Q: The target is 3-dehydroquinate dehydratase, with this sequence: MPRSLANAPIMILNGPNLNLLGQRQPEIYGSDTLADVEALCVKAAAAHGGTVDFRQSNHEGELVDWIHEARLNHCGIVINPAAYSHTSVAILDALNTCDGLPVVEVHISNIHQREPFRHHSYVSQRADGVVAGCGVQGYVFGVERIAALAGAGSARA

The starting design is a 65-residue minibinder: SSDSKQRAALMSIAFKEQPPDKKVIIIVNSSDINDPDYSLEITFSDGTIYYIKKDKKGKFRLIKE

This is the structural model for those sequences.
Amino acid sequence: MPRSLANAPIMILNGPNLNLLGQRQPEIYGSDTLADVEALCVKAAAAHGGTVDFRQSNHEGELVDWIHEARLNHCGIVINPAAYSHTSVAILDALNTCDGLPVVEVHISNIHQREPFRHHSYVSQRADGVVAGCGVQGYVFGVERIAALAGAGSARA
Amino acid sequence: SSDSKQRAALMSIAFKEQPPDKKVIIIVNSSDINDPDYSLEITFSDGTIYYIKKDKKGKFRLIKE
């Protein structure tokens, strides 16, 4: 049976320093905490009859391992890779092992208006969608995209 | 409620109308949420474009190009 929001959660992955969201650079990232983002994602998934598995790590290898877990057990990935967007072939290659799994990349800020080194993302080469500059709402748009790609759960509102 | 919920609902409509095999790019092309010229562009890989914009009453609307 193909995985959908009805039978498997969305993996939502957050890269380095996102554990400090709401405490640093609020003029760039706003005042919402990562816990606030998780609550938004839970609510968005629930509207489609689904659930989320929400995680953060500063460690590249841990993010890779979680992508491998999602490859087998989840219906899609929403990933804000943070700084690793611009540096990590390892995360890109891990995502490339996830044949058929929907992947949406999220950036809270519009990275194309920031330093030149932020304009390129390795993750975007695999991602089925990219959301940038929408603030924390971008995660909700990511959940909506996974729902559209993987199919919603049966208990729609 | 509010503006966030409206935009999510409109986004969901755009995603359901398009074939699931398309890549999508979403970028805010205007200033803050309170700007009457607020605009959010949704671009699909086949060139299909939607906008989420405010009407004269400040209500969000989904517009297909």

How does it sit on the target?

A: It has no reliable placement, so its contacts are unknown. Every structure and effect on binding here is computed, not measured. Each mutant is compared with the baseline, the best design so far.

Q: What does V24Y do, in the binder's first strand?

A: Val24 has no partners that can be assigned yet. The swap is predicted to impair binding. The tyrosine mutant cannot be placed reliably either, so contacts offer no explanation.

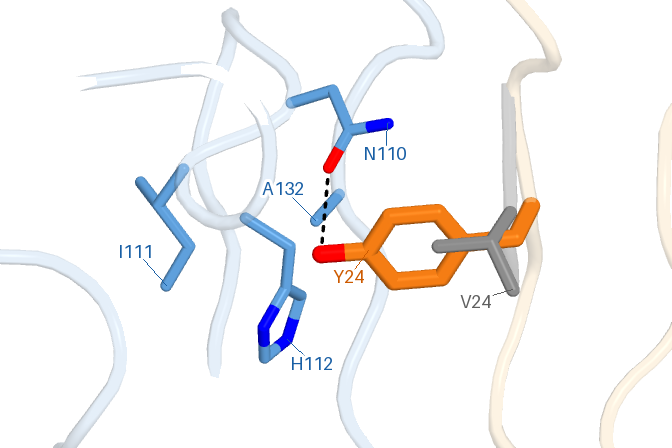
V24Y near target Asn110, Ile111, His112 and Ala132, with the old binder overlaid on the new pose, the old side chain gray, the new one orange and target residues blue. These views use one predicted model apiece and draw its polar contacts as dashes; the text goes by what most predictions agree on, which may be fewer bonds.

Q: And K22E, in a binder loop?

A: Lys22 likewise has no known partners. This mutant is a poorer predicted binder. Its position stays uncertain, so the cost of reversing the charge cannot be traced to a contact.

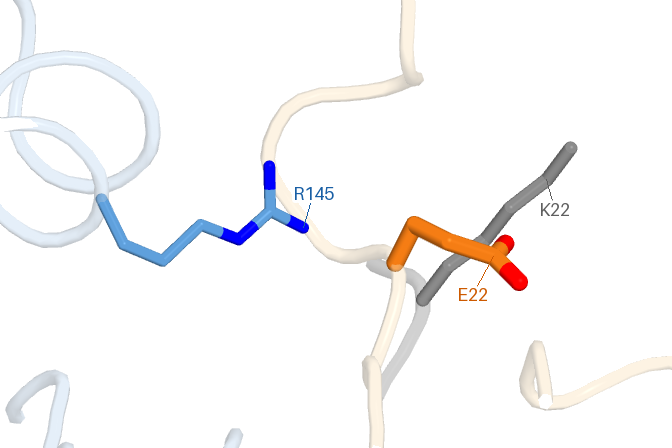
K22E, shown with target Arg145.

Q: What about V28G?

A: Binder Val28 lies in the first strand, its contacts unknown. Removing its side chain is predicted to improve binding greatly, and this becomes the baseline. The binder now has a defined position, with Gly28 hydrogen-bonded backbone to backbone with target Ala132. Valine's branched side chain probably keeps the two strands from coming close enough to pair.

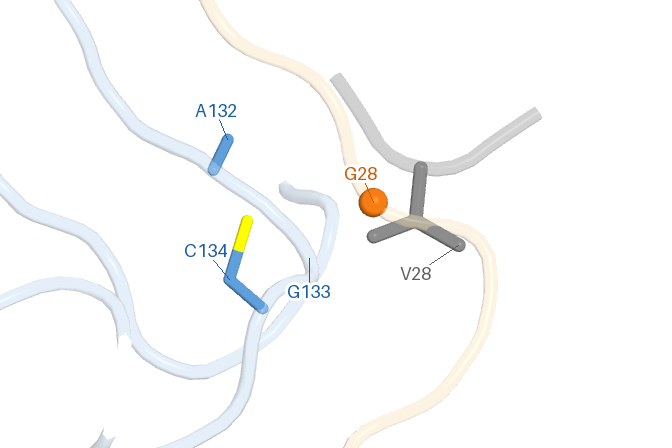
V28G beside target Ala132, Gly133 and Cys134.

Q: How does I27F/F44Q fare?

A: Binder Ile27 only grazes target Asn110, Ala132 and Cys134, and Phe44, in the binder's second strand, brushes target Arg145. The mutant is a far poorer predicted binder. The new Phe27 rests against target His112 and Ala132, while Gln44 has no lasting partner. Contacts along the binder's helix also rearrange, with Arg7 leaving target Phe141 and Phe15 leaving target Ala148. The swaps may disturb how the helix is seated, but neither can be blamed alone.

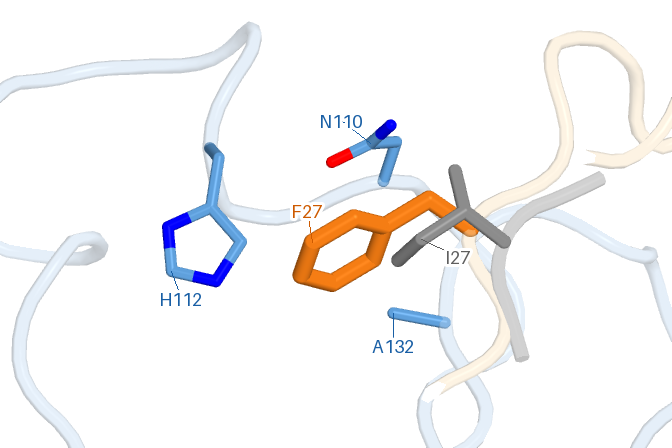
I27F with target Asn110, His112 and Ala132.

Q: What happens with V24W/G28Y?

A: In the baseline, binder Val24 pairs its backbone with target Asp128 and Val130 and leans on target Arg145, while Gly28 pairs with target Ala132. Together the swaps are predicted to impair binding severely. No dependable placement remains. Large rings plausibly obstruct the strand pairing, though their separate effects are unknown.

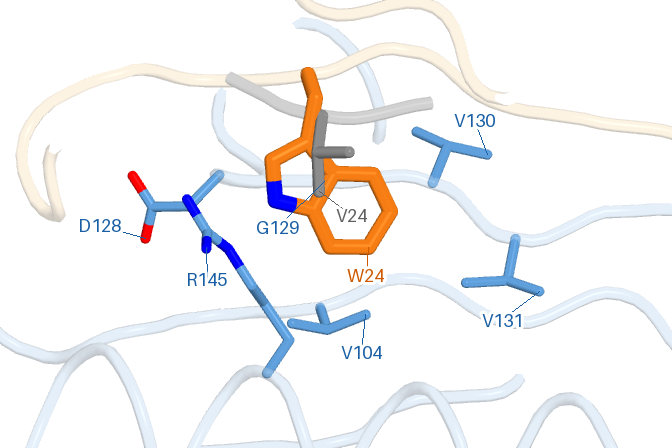
V24W amid target Val104, Asp128, Gly129, Val130, Val131 and Arg145.

Q: And R7H/I26V?

A: Arg7, in the binder's helix, hydrogen-bonds to target Gln137 and lies against it and target Phe141. Binder Ile26 pairs with the backbone of target Val130 and Ala132, its side chain meeting target Val131 and Phe141. The result is a much poorer predicted binder. His7 keeps only Phe141, while Val26 keeps the pairing and Val131 but loses Phe141. Binder Phe15 also leaves target Ala148, and binder Lys5 nears the similarly charged target Lys43. The shorter side chains may loosen the fit, with neither swap singled out.

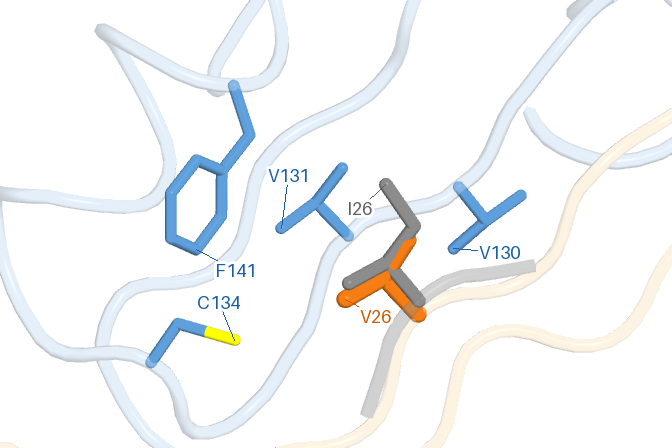
I26V with target Val130, Val131, Cys134 and Phe141.

Q: What about a larger residue there, I26W?

A: Binder Ile26 sits mid-strand, against target Val131 and Phe141. Tryptophan is predicted to impair binding greatly. The binder loses its defined position, suggesting that the space cannot hold so large a ring while the strands stay paired.

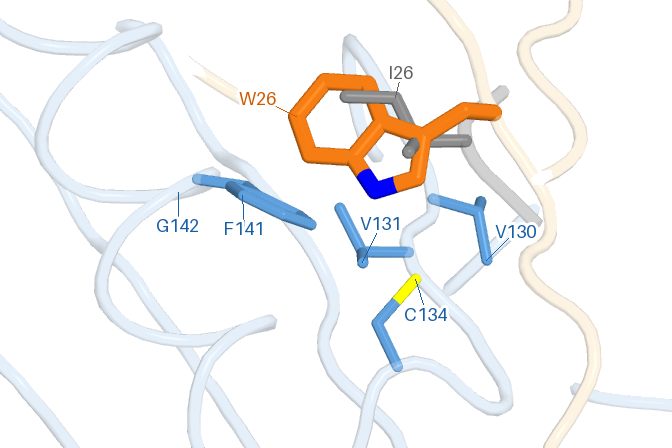
I26W among target Val130, Val131, Cys134, Phe141 and Gly142.

Q: What does F15E do?

A: Phe15, on the binder's helix, lies across Glu144, Arg145 and Ala148 of a target helix. Glutamate makes a poorer predicted binder. It holds no persistent contact, probably because a small charged group cannot replace a broad ring covering alanine and the hydrocarbon stems of its neighbours.

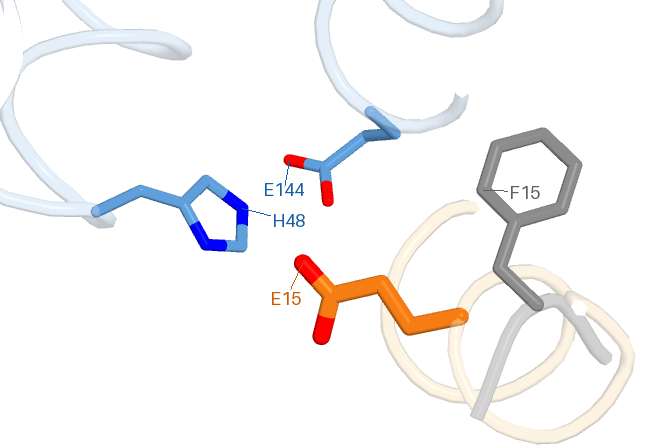
F15E near target His48 and Glu144, with the old binder overlaid on the new pose.

Q: And K5D, on the same binder helix?

A: Lys5 has no stable contact with the target. The swap is predicted to improve binding and joins V28G in the baseline. Asp5 forms a salt bridge with target Lys43, so the likely gain is a negative charge where the target presents a positive one.

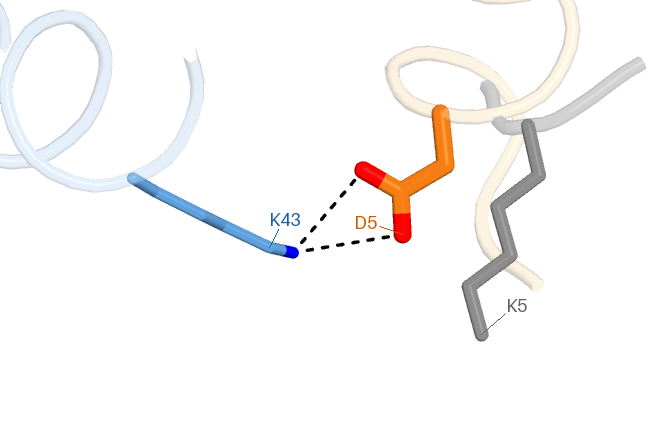
K5D with target Lys43.

Q: How does I25M compare?

A: Binder Ile25 just reaches target Val130. Predicted binding is about the same, and the baseline keeps isoleucine. Methionine lies more fully against Val130, but that extra contact apparently adds little.

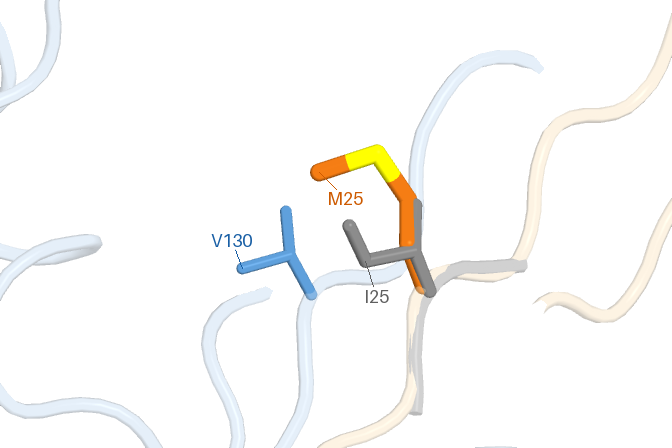
I25M beside target Val130.

Q: And the same swap one place along, I26M?

A: Binder Ile26 touches target Val131 and Phe141 from the paired strand. Here methionine gives a far poorer predicted binder. The backbone bonds and the Val131 contact survive, but the Phe141 contact goes. Isoleucine is branched near the backbone and favors strands, so its shape may matter in a way that a flexible hydrophobic chain cannot match.

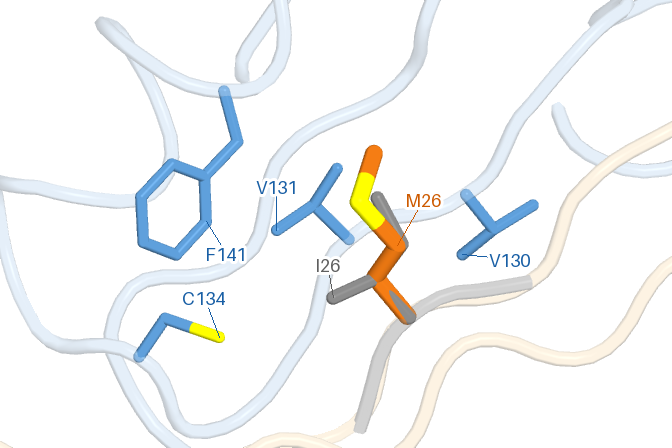
I26M with target Val130, Val131, Cys134 and Phe141.

Q: What if it comes as F15M/I26M?

A: Binder Phe15 covers target Glu144, Arg145 and Ala148, and Ile26 has the contacts just described. The pair is predicted to impair binding sharply. Met15 retains only Arg145, binder Ser4 loses its hydrogen bond to target Gln137, and binder Ala8 leaves target Glu144. Met26 does reach target Phe141 this time, so that contact is evidently not enough to rescue this mutant.

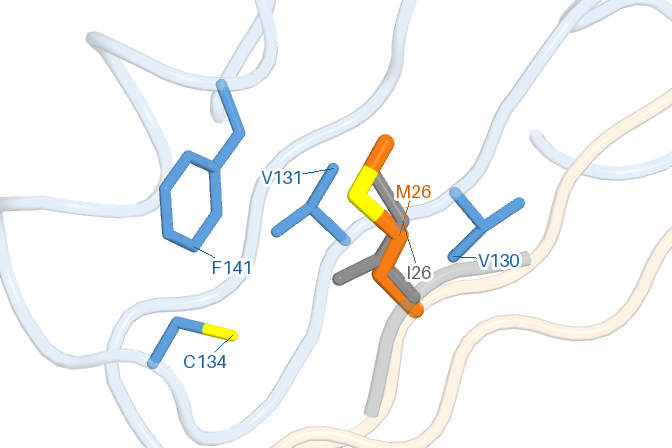
I26M in the double mutant, with target Val130, Val131, Cys134 and Phe141.

Q: What comes of V24N/I27F?

A: Binder Val24 rests on target Arg145 from the paired strand, while Ile27 hardly meets the target. This is a much poorer predicted binder. Asn24 keeps the pairing and hydrogen-bonds to Arg145, and Phe27 again meets target His112 and Ala132. Binder Pro20 and Leu40 gain contacts with target Ala152 and Cys134 respectively, while binder Ala8 leaves target Glu144. These contacts do not readily explain the loss. Both mutants containing I27F fare badly, but neither isolates it.

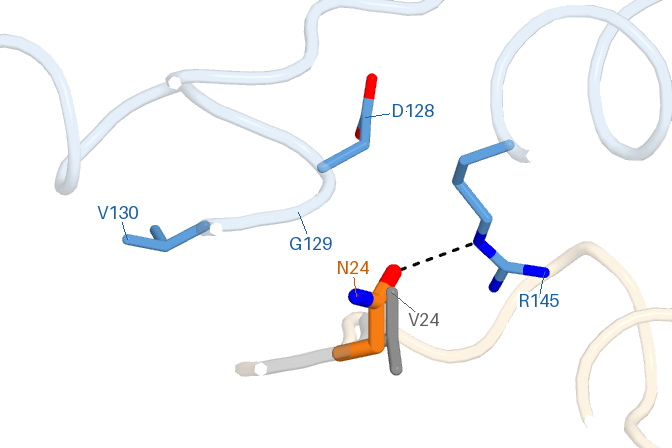
V24N with target Asp128, Gly129, Val130 and Arg145.

Q: And K22D/V24K?

A: Binder Lys22 hydrogen-bonds through its backbone to target Arg145, which Val24 also touches while pairing with target Asp128 and Val130. These swaps are predicted to impair binding greatly. Asp22 has no lasting contact, and Lys24 gives up the pairing, instead lying against Asp128 and bonding to the backbone of target Ser124. The binder shifts, so that its Ile25 pairs with Asp128 and its Ile26 loses Val130. A strand that has slipped out of register is the likely cost.

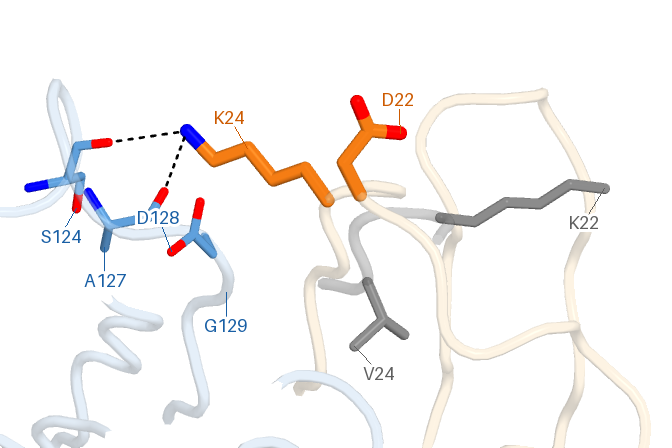
K22D/V24K near target Ser124, Ala127, Asp128 and Gly129, with the old binder overlaid on the new pose.

Q: What about R7L/K22Q?

A: In this baseline, binder Arg7 lies against target Gln137 and Phe141, and the Lys22 backbone bonds to target Arg145. The mutant is a better predicted binder, and both swaps are carried forward. Leu7 and Gln22 preserve those contacts. The backbone of binder Pro20 now also bonds to Arg145, and binder Asn29 and Ser30 make backbone bonds with target Gly133. Leucine may suit the aromatic surface, and glutamine removes a positive charge near Arg145, but the credit cannot be divided.

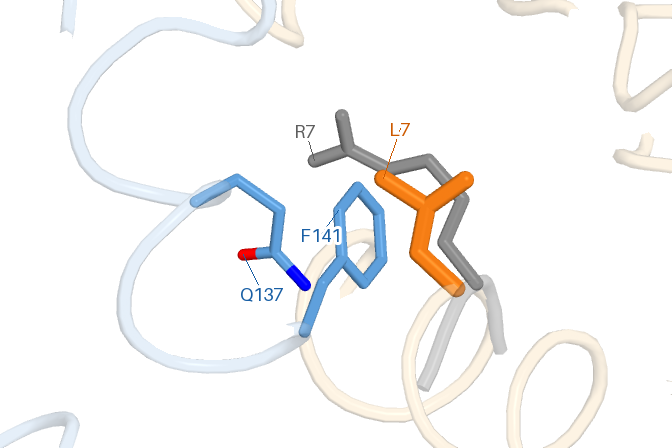
R7L against target Gln137 and Phe141.

Q: What does A8T do?

A: Ala8, in the binder's helix, touches target Glu144. Threonine leaves predicted binding essentially unchanged and is not kept. It retains Glu144, reaches target Val140 and hydrogen-bonds to target Gln137. The new bond may only repay the cost of taking polar groups out of water.

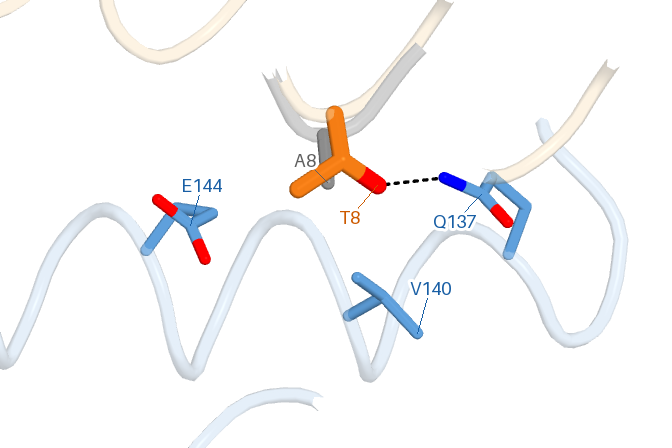
A8T with target Gln137, Val140 and Glu144.

Q: And K23M?

A: Lys23, in a binder loop, hydrogen-bonds to the backbone of target Ser124. The mutant is about level with the baseline as a predicted binder, so lysine stays. Met23 lies along target Ala127, Asp128 and Gly129, apparently an even trade of a polar bond for surface contact.

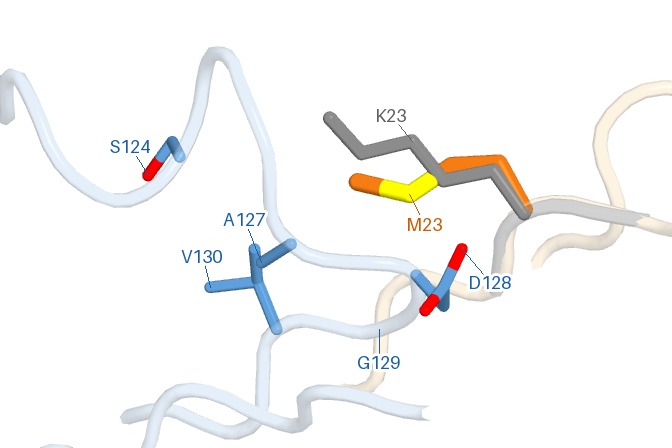
K23M near target Ser124, Ala127, Asp128, Gly129 and Val130.

Q: How does M11A fare?

A: Binder Met11 reaches from the helix to target Phe141. Predicted binding hardly changes, and the baseline stands. Alanine still touches that ring, although binder Phe15, Ile26 and Leu40 lose their contacts with target Ala148, Phe141 and Cys134 respectively. A long side chain seems dispensable here. This also suggests that losing Phe141 cannot by itself explain the results at binder position 26.

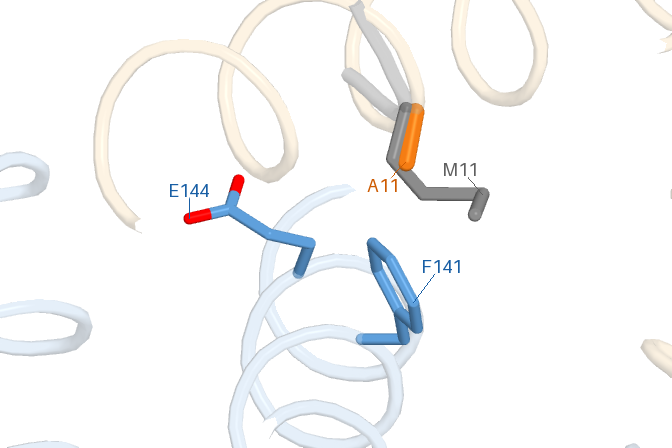
M11A beside target Phe141 and Glu144.

Q: What about F15K?

A: Binder Phe15 spans target Glu144, Arg145 and Ala148. Lysine is predicted to impair binding severely. It touches only Arg145, bringing like charges together, and binder Ser4 and Ile33 both lose contacts with target Gln137. Since glutamate also does poorly here, losing the ring is probably the shared problem, with repulsion adding to it for lysine.

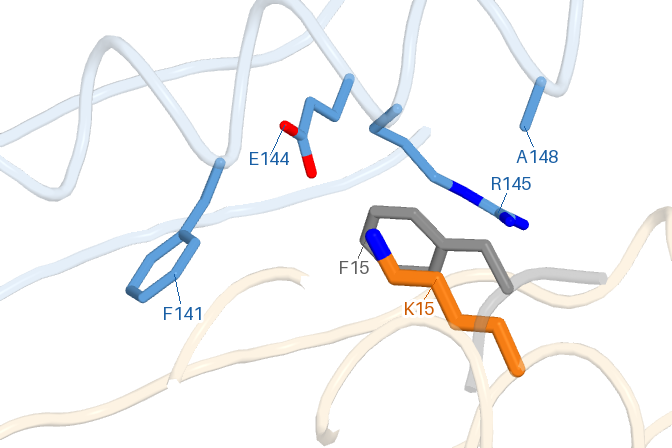
F15K with target Phe141, Glu144, Arg145 and Ala148.

Q: Which design comes out best overall?

A: The one carrying K5D/R7L/K22Q/V28G, a far better predicted binder than the start, with a confidently modelled interface. Its sequence is: SSDSDQLAALMSIAFKEQPPDQKVIIIGNSSDINDPDYSLEITFSDGTIYYIKKDKKGKFRLIKE

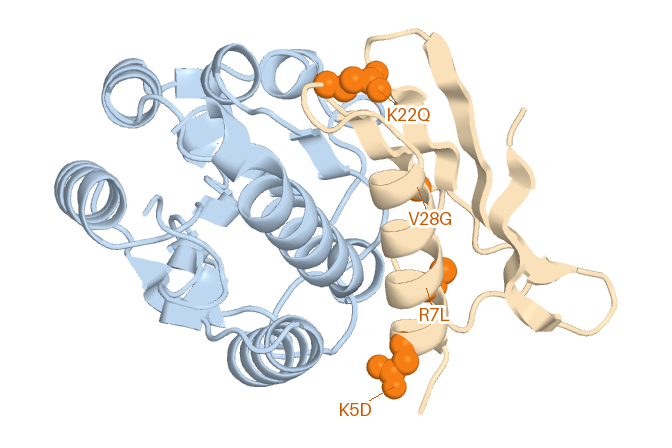
The whole final complex, with the target pale blue, the binder pale orange and the side chains that differ from the start as orange spheres.

Q: What does this target want from a binder?

A: The predictions favor a binder strand that pairs with the target backbone from Asp128 to Ala132. Its key residues are a compact, nonpolar Val24 against target Arg145, a branched Ile26 against target Val131 and Phe141, and Gly28, where having no side chain seems to allow close approach. The flanking loops add backbone bonds to target Arg145 and Gly133.

On the binder's helix, they favor an aromatic Phe15 over target Glu144, Arg145 and Ala148, and an acidic residue at position 5 facing target Lys43. Hydrophobic Leu7 and neutral Gln22 in the loop are favored as a pair. Binder positions 8, 11, 23 and 25 tolerate the swaps tried, without gain.

The predictions argue against bulk at binder position 28, either charge at 15, methionine or tryptophan at 26, and tyrosine at 24. Polar residues at 24 and phenylalanine at 27 are suspect too, though seen only in combinations. Extra contacts alone do not ensure a better predicted binder, and keeping the strand paired and the helix seated appears to matter more.